A glycine, the residue with no side chain, sat in a loop of the binding site, amid hydrophobic residues and several glutamates. It belonged to the target, an adenylyltransferase SoFic-like C-terminal domain-containing protein from Bacteroidota. The binder was a 123-residue nanobody, numbered here sequentially along its chain. Every structure and binding effect described below was computed, not measured.

Target sequence: MLEMIPFTANKGLNLLNQVNGLMQTFTDEVKETLPKVYSKDLIEILFKLPYTKCQYLIDAGLGNPKTVGNYLNELEEAGFLTSEKVEKEKQYLNYKLMEILENS

Starting nanobody: QVQLVETGGGLVQPGGSLRLSCTASGFTFRYYFMNWVRQAPGKGLEWLSGINSNGGYTYYVDSVKGRFTISRDNAKNTLYLQMNSLQPDDTAVYFCARSDWFPRRTVDGLDYWGQGTQVTVSS

In silico complex, binder last:
């Protein structure tokens, strides 16, 4: 019983540390390589859920459809995101975040 | 365990072509930026080419642009390098390698490597 409690707490702390570390590395790299795309609000949206759509950025006030679409495409070209079509809709995956969550 | 296995190397005459393959296992291949690197005899590692997770973006060092084509088949967990117009300077061991965090278009940040396949361009 006591052995399991420390293990469970340590696993949750390790997950939070991995996500926070990724978010910091992701932020630093986007600022360096895509400074015109970077905003704090963008990074926060990309880390709320492992999937992002243009509409989420539009709803958050980050720009019109063309502008937010360009942001997401530049992030994909630079290797931060990968995209796929789901029911004719393009979704962008934060694949490093997805991998952390799938392996926890 | 991550494994990358290159095949398709060999001896080819100048002006010839080869296609290299790299089969991946032990990780979710479609999530990762993948790369080709070579090492000529007595030389350091040279990053050649990279491809993003879904294959939509490709990158090349200037010396191979127009001659080499990187591609991937995520359904087969396989990375490819088509090499055309080969010259003696292309003689090297060719490695496929996985990016660890974000692609940097260099050998830095490549976390897993294959054992390599020899390409020899000679008369």
């Amino acid at each position: 019983m006591l052995e399991m409690i420390p293990f469970t707490a340590n696993k949750g702390l390790n997950l939070l540390n991995q996500v926070n570390g990724l978010m910091q590395t992701f932020t630093d790299e986007v600022k360096e390589t895509l400074p015109k795309v970077y905003s704090k609000d963008l990074i926060e949206i990309l880390f709320k859920l492992p999937y992002t759509k243009c509409q989420y950025l539009i709803d958050a006030g980050l720009g019109n459809p063309k502008t937010v679409g360009n942001y997401l495409n530049e992030l994909e070209e630079a290797g931060f995101l990968t995209s796929e079509k789901v029911e004719k809709e393009k979704q962008y995956l934060n694949y490093k975040l997805m991998e952390i969550l799938e392996n926890s | 365990q991550v494994q990358l296995v290159e095949t398709g190397g060999g001896l080819v005459q100048p002006g010839g072509s080869l296609r290299l393959s790299c089969t991946a296992s032990g990780f979710t291949f479609r999530y990762y930026f993948m790369n080709w690197v070579r090492q000529a005899p007595g030389k350091g590692l040279e990053w050649l080419s990279g491809i993003n997770s879904n294959g939509g973006y490709t990158y090349y060092v200037d010396s191979v642009k127009g001659r080499f084509t990187i591609s991937r088949d995520n359904a087969k967990n396989t990375l490819y390098l088509q090499m055309n117009s080969l010259q003696p300077d292309d003689t090297a061991v060719y490695f496929c390698a996985r990016s660890d965090w974000f692609p940097r278009r260099t050998v830095d940040g490549l976390d897993y490597w294959g054992q390599g396949t020899q390409v020899t361009v000679s008369s």

The first variant carried p.Asn54Asp in the binder's CDR2 loop, where Asn54 hydrogen-bonded to the target's Glu76 and the backbone of Ser83. The swap was predicted to weaken binding. No reliable pose emerged, but a negative charge beside Glu76 would probably be repelled, and aspartate lacks the amide that lets asparagine donate hydrogen bonds.

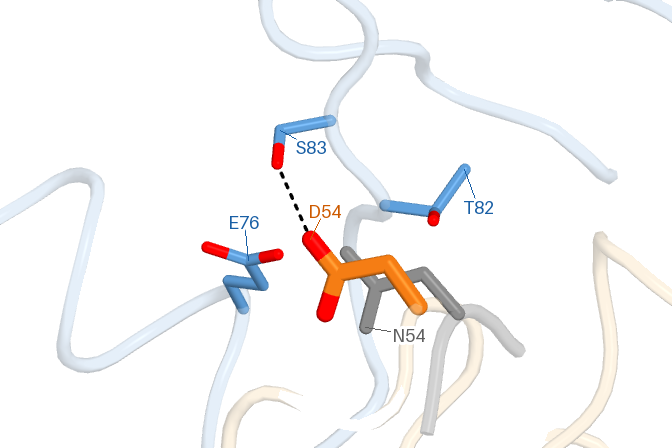
The p.Asn54Asp swap, with the old side chain in gray, the new one in orange and target residues Glu76, Thr82 and Ser83 in blue. In every panel, a dashed line is a polar contact in that particular model; the text follows the consensus of the predictions, so the two can differ.

Next door, p.Ser53Pro replaced a serine that rested against the target's Thr82. This variant ranked higher and became the best design so far. Pro53 kept that contact and also reached target Tyr95. Its ring plausibly offered more nonpolar surface while restricting the motion of the loop.

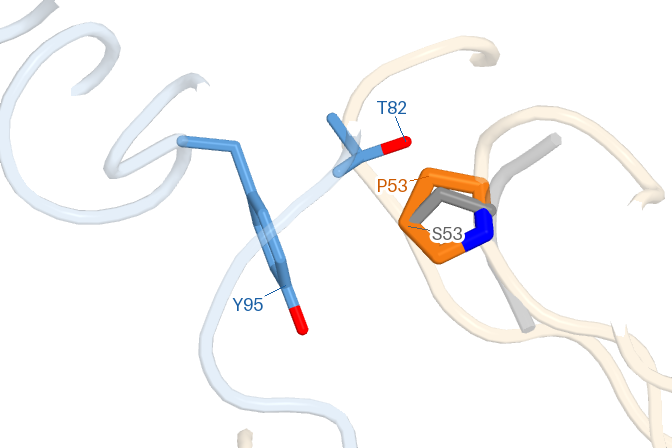
The p.Ser53Pro swap beside target Thr82 and Tyr95.

The swap p.Asn52Lys changed a CDR2 residue that only grazed the target's Glu76. It was computed to be strongly unfavorable. Lys52 formed a salt bridge with target Glu77, and contacts appeared in other loops, but binder Pro53 lost Tyr95 while Asn54 and Tyr57 lost Glu76. The long, charged side chain seemed to reach its partner at the expense of its neighbors' fit.

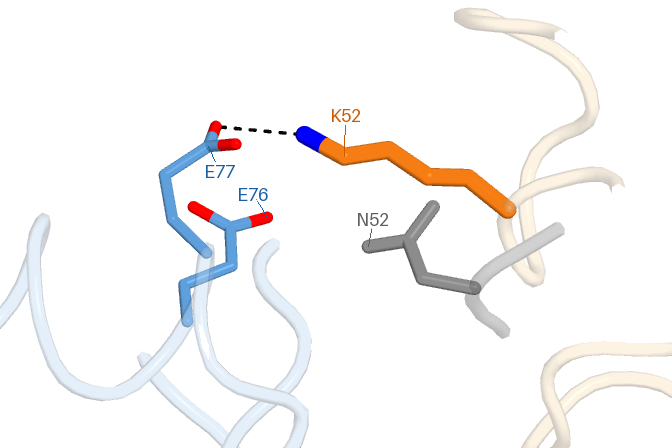
The p.Asn52Lys swap with target Glu76 and Glu77.

One variant combined p.Pro53Phe and p.Tyr57Arg. The proline had touched the target's Thr82 and Tyr95, and the tyrosine had lain against its Glu76 and Glu77. The pair ranked far lower and could not be placed on the target with confidence. Crowding at position 53 or loss of the ring at 57 could have been responsible, but the effects were not separable.

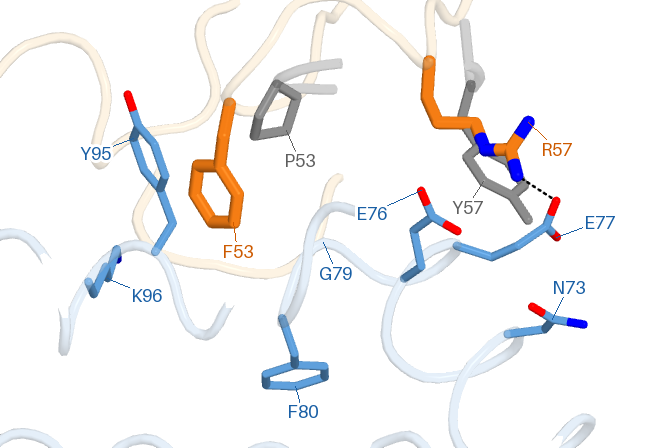
The p.Pro53Phe and p.Tyr57Arg swaps among target residues including Glu76, Glu77 and Tyr95.

In CDR1, p.Tyr31Phe removed the hydroxyl from a tyrosine that contacted the target's Leu93, Tyr95, Met98, Glu99 and Glu102, with a hydrogen bond to Glu102. The change was predicted to be neutral, and tyrosine stayed. Phe31 lost the hydrogen bond but preserved the packing, which suggested that the ring sufficed in this setting.

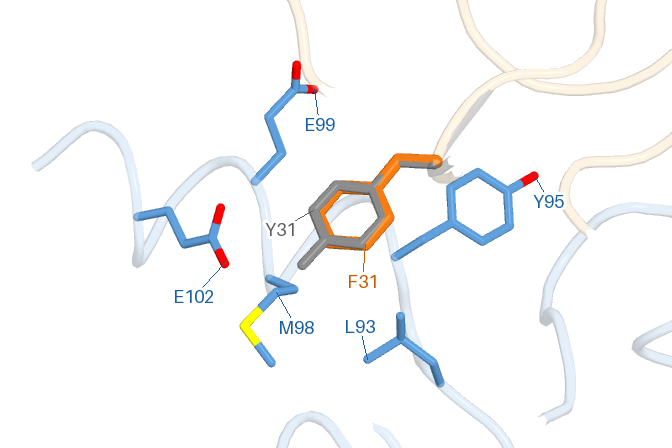
The p.Tyr31Phe swap with target Leu93, Tyr95, Met98, Glu99 and Glu102.

In CDR3, p.Trp101Ala cut back a tryptophan that met the target's Leu22, Thr25, Phe26 and Lys96. The variant ranked about level with the best design so far and was not kept. Ala101 merely brushed Lys96, and binder Asp100 lost its backbone hydrogen bond to that lysine, while binder Phe102 gained contact with it. The neighboring phenylalanine may have compensated for the missing ring.

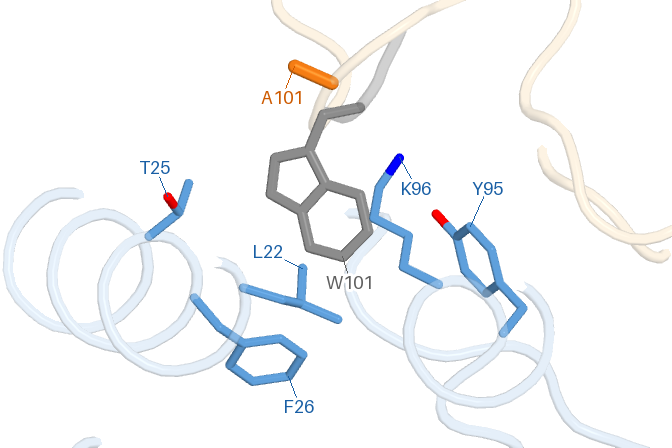
The p.Trp101Ala swap near target Leu22, Thr25, Phe26 and Lys96.

Further along CDR3, p.Arg104Pro replaced an arginine that formed a salt bridge with the target's Glu29. This was predicted to be deleterious. Pro104 made no lasting contact with the target, although binder Trp101 now touched Glu29. Losing the charge pair was the likely cost, perhaps compounded by proline's constraint on the backbone.

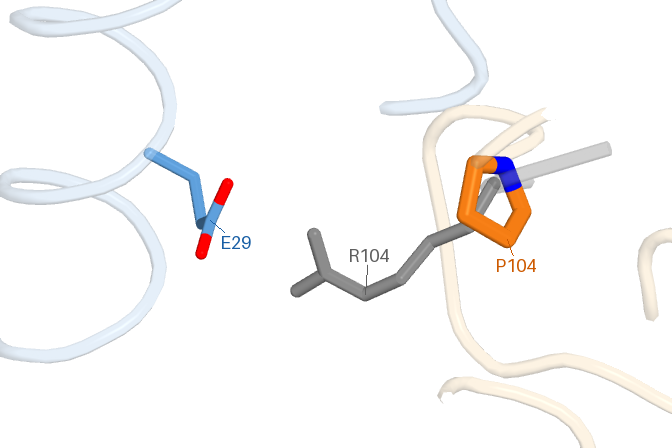
The p.Arg104Pro swap beside target Glu29.

With p.Asn52Leu, the asparagine that skimmed the target's Glu76 gave way to a nonpolar residue of similar size. The swap was predicted to strengthen binding and was carried forward with Pro53. Leu52 settled against target Gly79 and Thr82, probably because the glycine left room for a hydrophobic side chain to approach the backbone. Elsewhere, binder Arg30 gained a salt bridge to target Glu102, and binder Asn54 and Tyr59 gained packing on Thr82 and Glu77, respectively. In exchange, Tyr31 lost target Tyr95, and Asn54 lost its hydrogen bond to target Glu76.

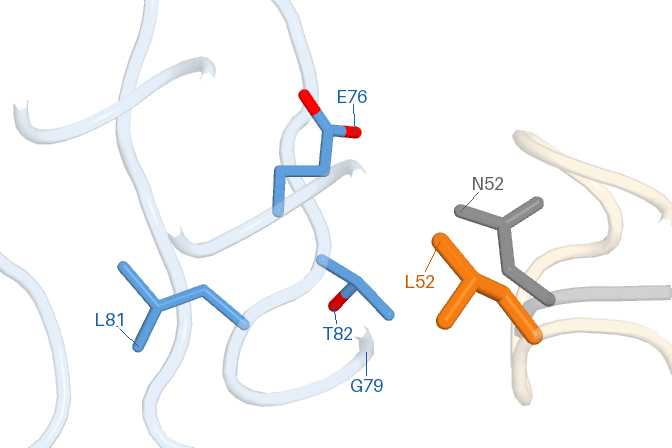
The p.Asn52Leu swap with target Glu76, Gly79, Leu81 and Thr82.

On that background, p.Asn54Leu replaced a residue that touched the target's Thr82 and hydrogen-bonded to the backbone of Ser83. It was predicted to be tolerated, with no clear gain, so Asn54 remained. Leu54 lay against target Thr82 and Glu84 and bonded to Thr82 through its own backbone. These interactions may have offset the lost bond to Ser83 without bringing in the charge that aspartate had.

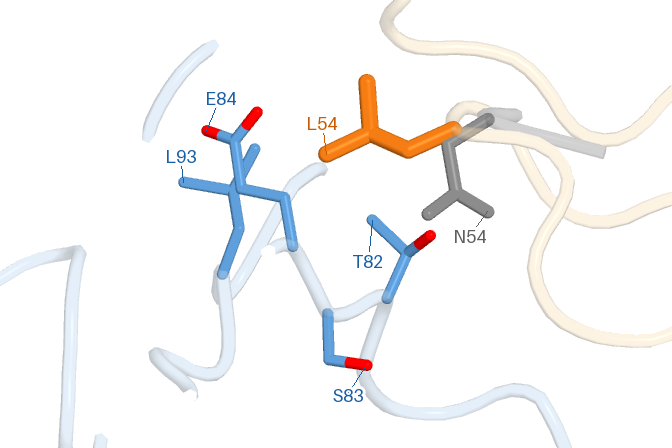
The p.Asn54Leu swap near target Thr82, Ser83 and Glu84.

The swap p.Trp101Tyr put a smaller aromatic ring where tryptophan now contacted the target's Leu22 and Thr25. Its computed effect was neutral, and tryptophan was retained. Tyr101 held only Thr25, and binder Arg105 lost a hydrogen bond to the backbone of target Glu77. As with alanine, position 101 seemed to matter little while Phe102 stood beside it.

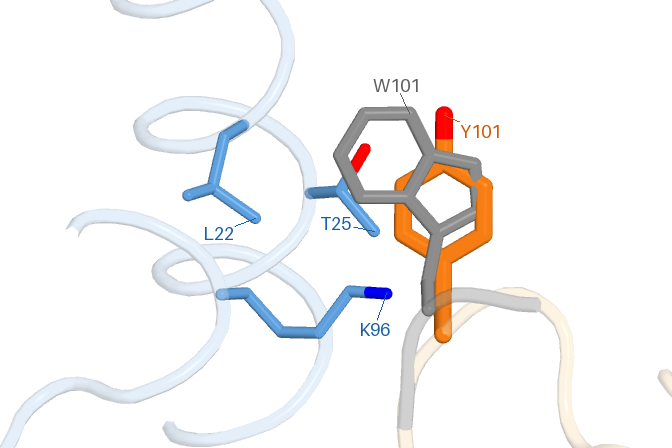
The p.Trp101Tyr swap with target Leu22, Thr25 and Lys96.

Adjacent CDR1 tyrosines changed together in p.Tyr31Gln and p.Tyr32His. Tyr31 had covered the target's Met98, Glu99 and Glu102 and hydrogen-bonded to Glu102, while Tyr32 had both touched and hydrogen-bonded to Glu99. The combination was predicted to be severely damaging and yielded no dependable pose. The smaller, polar side chains probably could not cover this helix as the tyrosines had, though neither swap could be blamed alone.

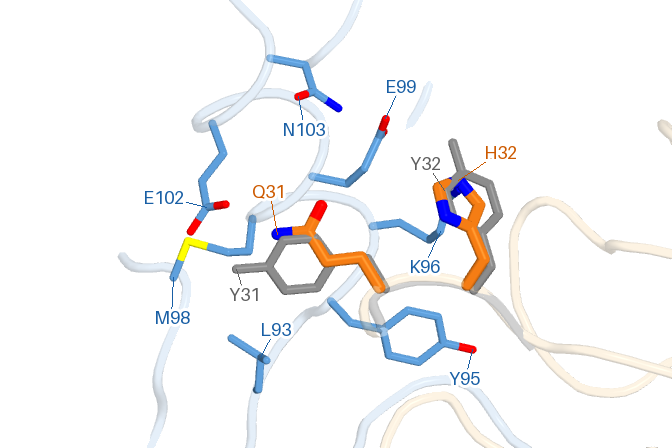
The p.Tyr31Gln and p.Tyr32His swaps, laid onto the earlier design's pose, near target Met98, Glu99 and Glu102.

The binder's Phe102, changed by p.Phe102Leu, had spanned the target's Leu22, Thr25, Phe26, Glu29 and Phe80. This variant ranked lower. Leu102 retained Phe26, Glu29 and Phe80 but fell short of Leu22 and Thr25. It probably filled this largely hydrophobic patch less completely, and no other residue gained contacts to make up the difference.

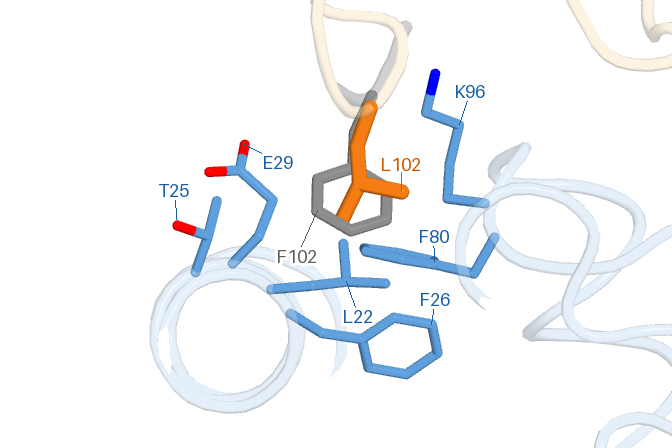
The p.Phe102Leu swap with target Leu22, Thr25, Phe26, Glu29 and Phe80.

The swap p.Tyr31Phe then recurred, now with Leu52 present and Tyr31 contacting the target's Met98, Glu99 and Glu102. This time it was computed to be unfavorable. Phe31 kept the packing and again lacked the hydrogen bond to Glu102. With the ring no longer resting on target Leu93 and Tyr95, that bond may have mattered more. A swap's effect could thus depend on the design that carried it.

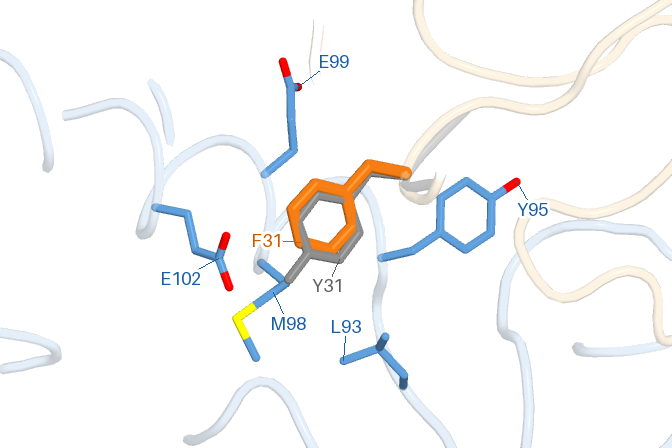
The p.Tyr31Phe swap with target residues including Met98, Glu99 and Glu102.

In CDR2, p.Tyr57Lys introduced a positive charge where tyrosine lay across the target's Glu76 and Glu77. It was predicted to weaken binding greatly. Lys57 made a salt bridge with Glu77 but left Glu76. Despite some gains elsewhere, binder Leu52 came away from target Gly79 and Thr82, and binder Arg30 lost its salt bridge. The flat ring had probably helped seat CDR2 in a way that a complementary charge could not.

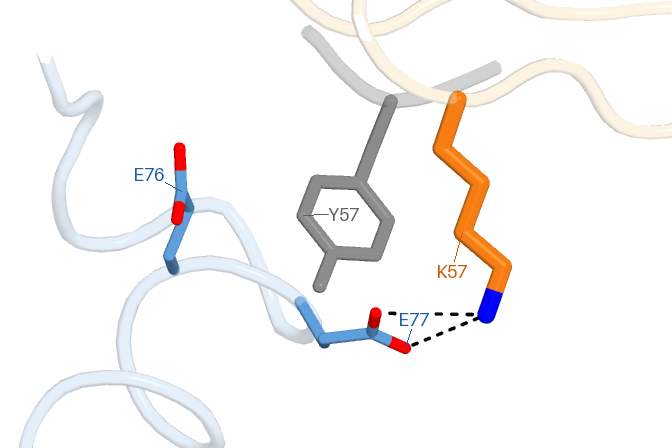
The p.Tyr57Lys swap beside target Glu76 and Glu77.

Another variant paired p.Trp101Ile with p.Phe102Gln. Both original rings had touched the target's Leu22 and Thr25, and Phe102 had also reached Phe26, Glu29 and Phe80. The result ranked far below the best design so far. Ile101 made only glancing contact with target Lys96, Gln102 kept just Leu22 and Phe26, and binder Arg30 and Tyr31 lost their polar links to target Glu102. Leaving the hydrophobic patch without either aromatic ring was a plausible cause, although each swap's share was unknown.

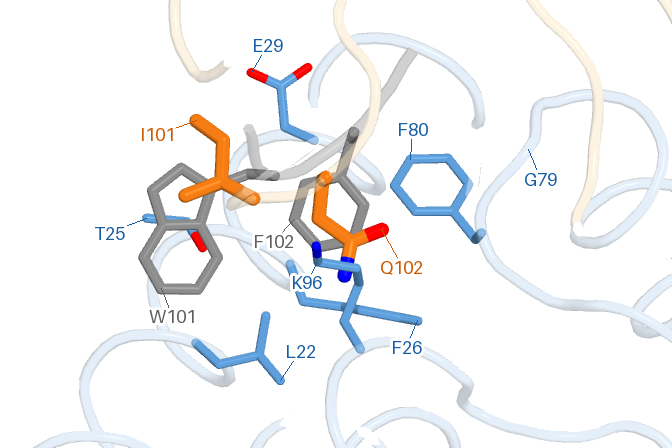
The p.Trp101Ile and p.Phe102Gln swaps near target Leu22, Thr25, Phe26, Phe80 and Lys96.

The swap p.Pro103Gly removed a CDR3 ring that sat against the target's Gly79. It was predicted to be neutral and was not adopted. Gly103 only skirted target Ala78, Gly79 and Tyr95. The contacts did not explain why looser packing and a more flexible backbone had so little effect.

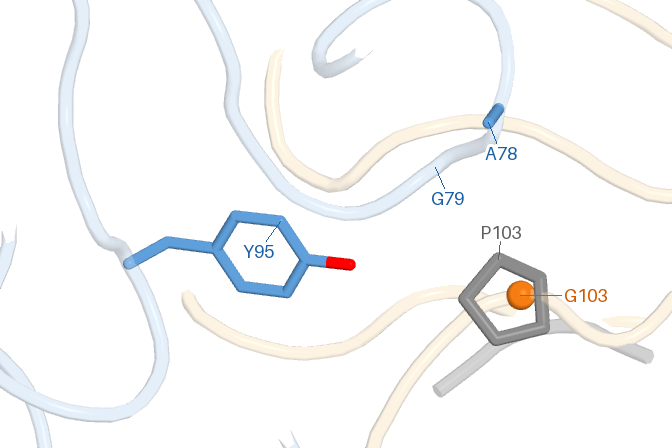
The p.Pro103Gly swap with target Ala78, Gly79 and Tyr95.

The swaps p.Thr28Ser and p.Phe102Pro came together. Thr28 in CDR1 had scarcely reached the target's Asn103, whereas Phe102 had covered its Leu22, Thr25, Phe26, Glu29 and Phe80. The pair was predicted to be advantageous, and both were kept. Ser28 remained marginal and Pro102 touched only Glu29, but binder Trp101 gained target Phe26, Phe80 and Tyr95. Proline may have shaped the loop so that tryptophan could take over the vacated patch, although no variant isolated either swap.

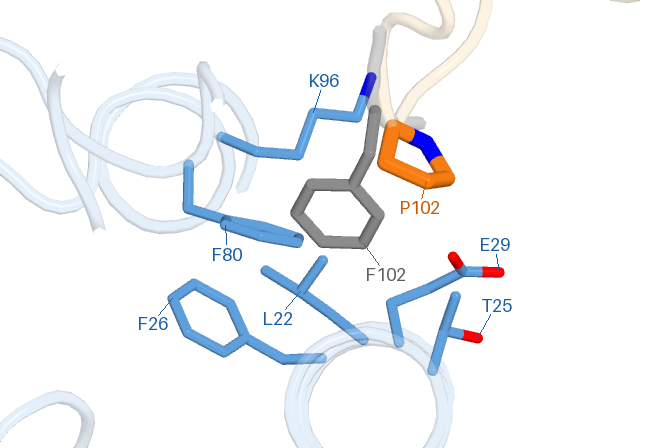
The p.Phe102Pro swap with target Leu22, Thr25, Phe26, Glu29, Phe80 and Lys96.

That variant was the best overall, carrying p.Thr28Ser, p.Asn52Leu, p.Ser53Pro and p.Phe102Pro. It ranked far higher than the starting nanobody, and its interface was predicted with confidence.

Final nanobody: QVQLVETGGGLVQPGGSLRLSCTASGFSFRYYFMNWVRQAPGKGLEWLSGILPNGGYTYYVDSVKGRFTISRDNAKNTLYLQMNSLQPDDTAVYFCARSDWPPRRTVDGLDYWGQGTQVTVSS

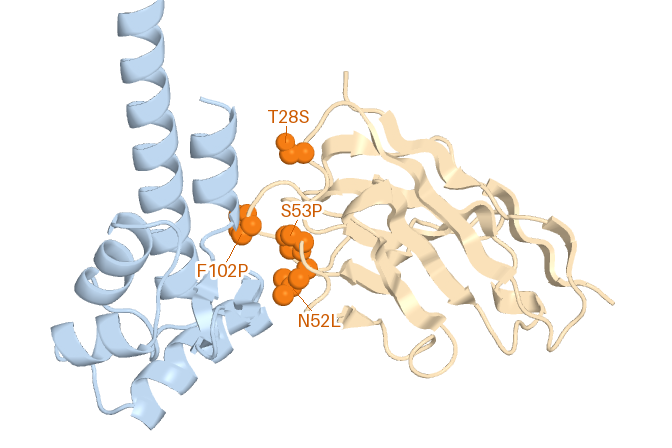
The whole final complex, with the target in pale blue, the binder in pale orange and the side chains that differ from the start as orange spheres.

Taken together, the predictions favored tyrosines at binder positions 31 and 32, where rings and hydroxyls met the target helix bearing Met98, Glu99 and Glu102. In CDR2 they favored nonpolar Leu52 and Pro53 against target Gly79, Thr82 and Tyr95, an uncharged residue at 54, and Tyr57 across target Glu76 and Glu77. In CDR3 they favored Arg104 opposite target Glu29 and an aromatic ring on the patch around target Phe26 and Phe80, supplied either by Phe102 or by Trp101 beside Pro102. Position 103 tolerated glycine, and position 101 was permissive while Phe102 was present.

The predictions argued against a negative charge at binder position 54, replacing both CDR1 tyrosines with smaller polar residues, and leaving the hydrophobic patch without a ring. They also disfavored lysine at 52 or 57: even beside the target's glutamates, a new salt bridge appeared to be a poor trade for close packing.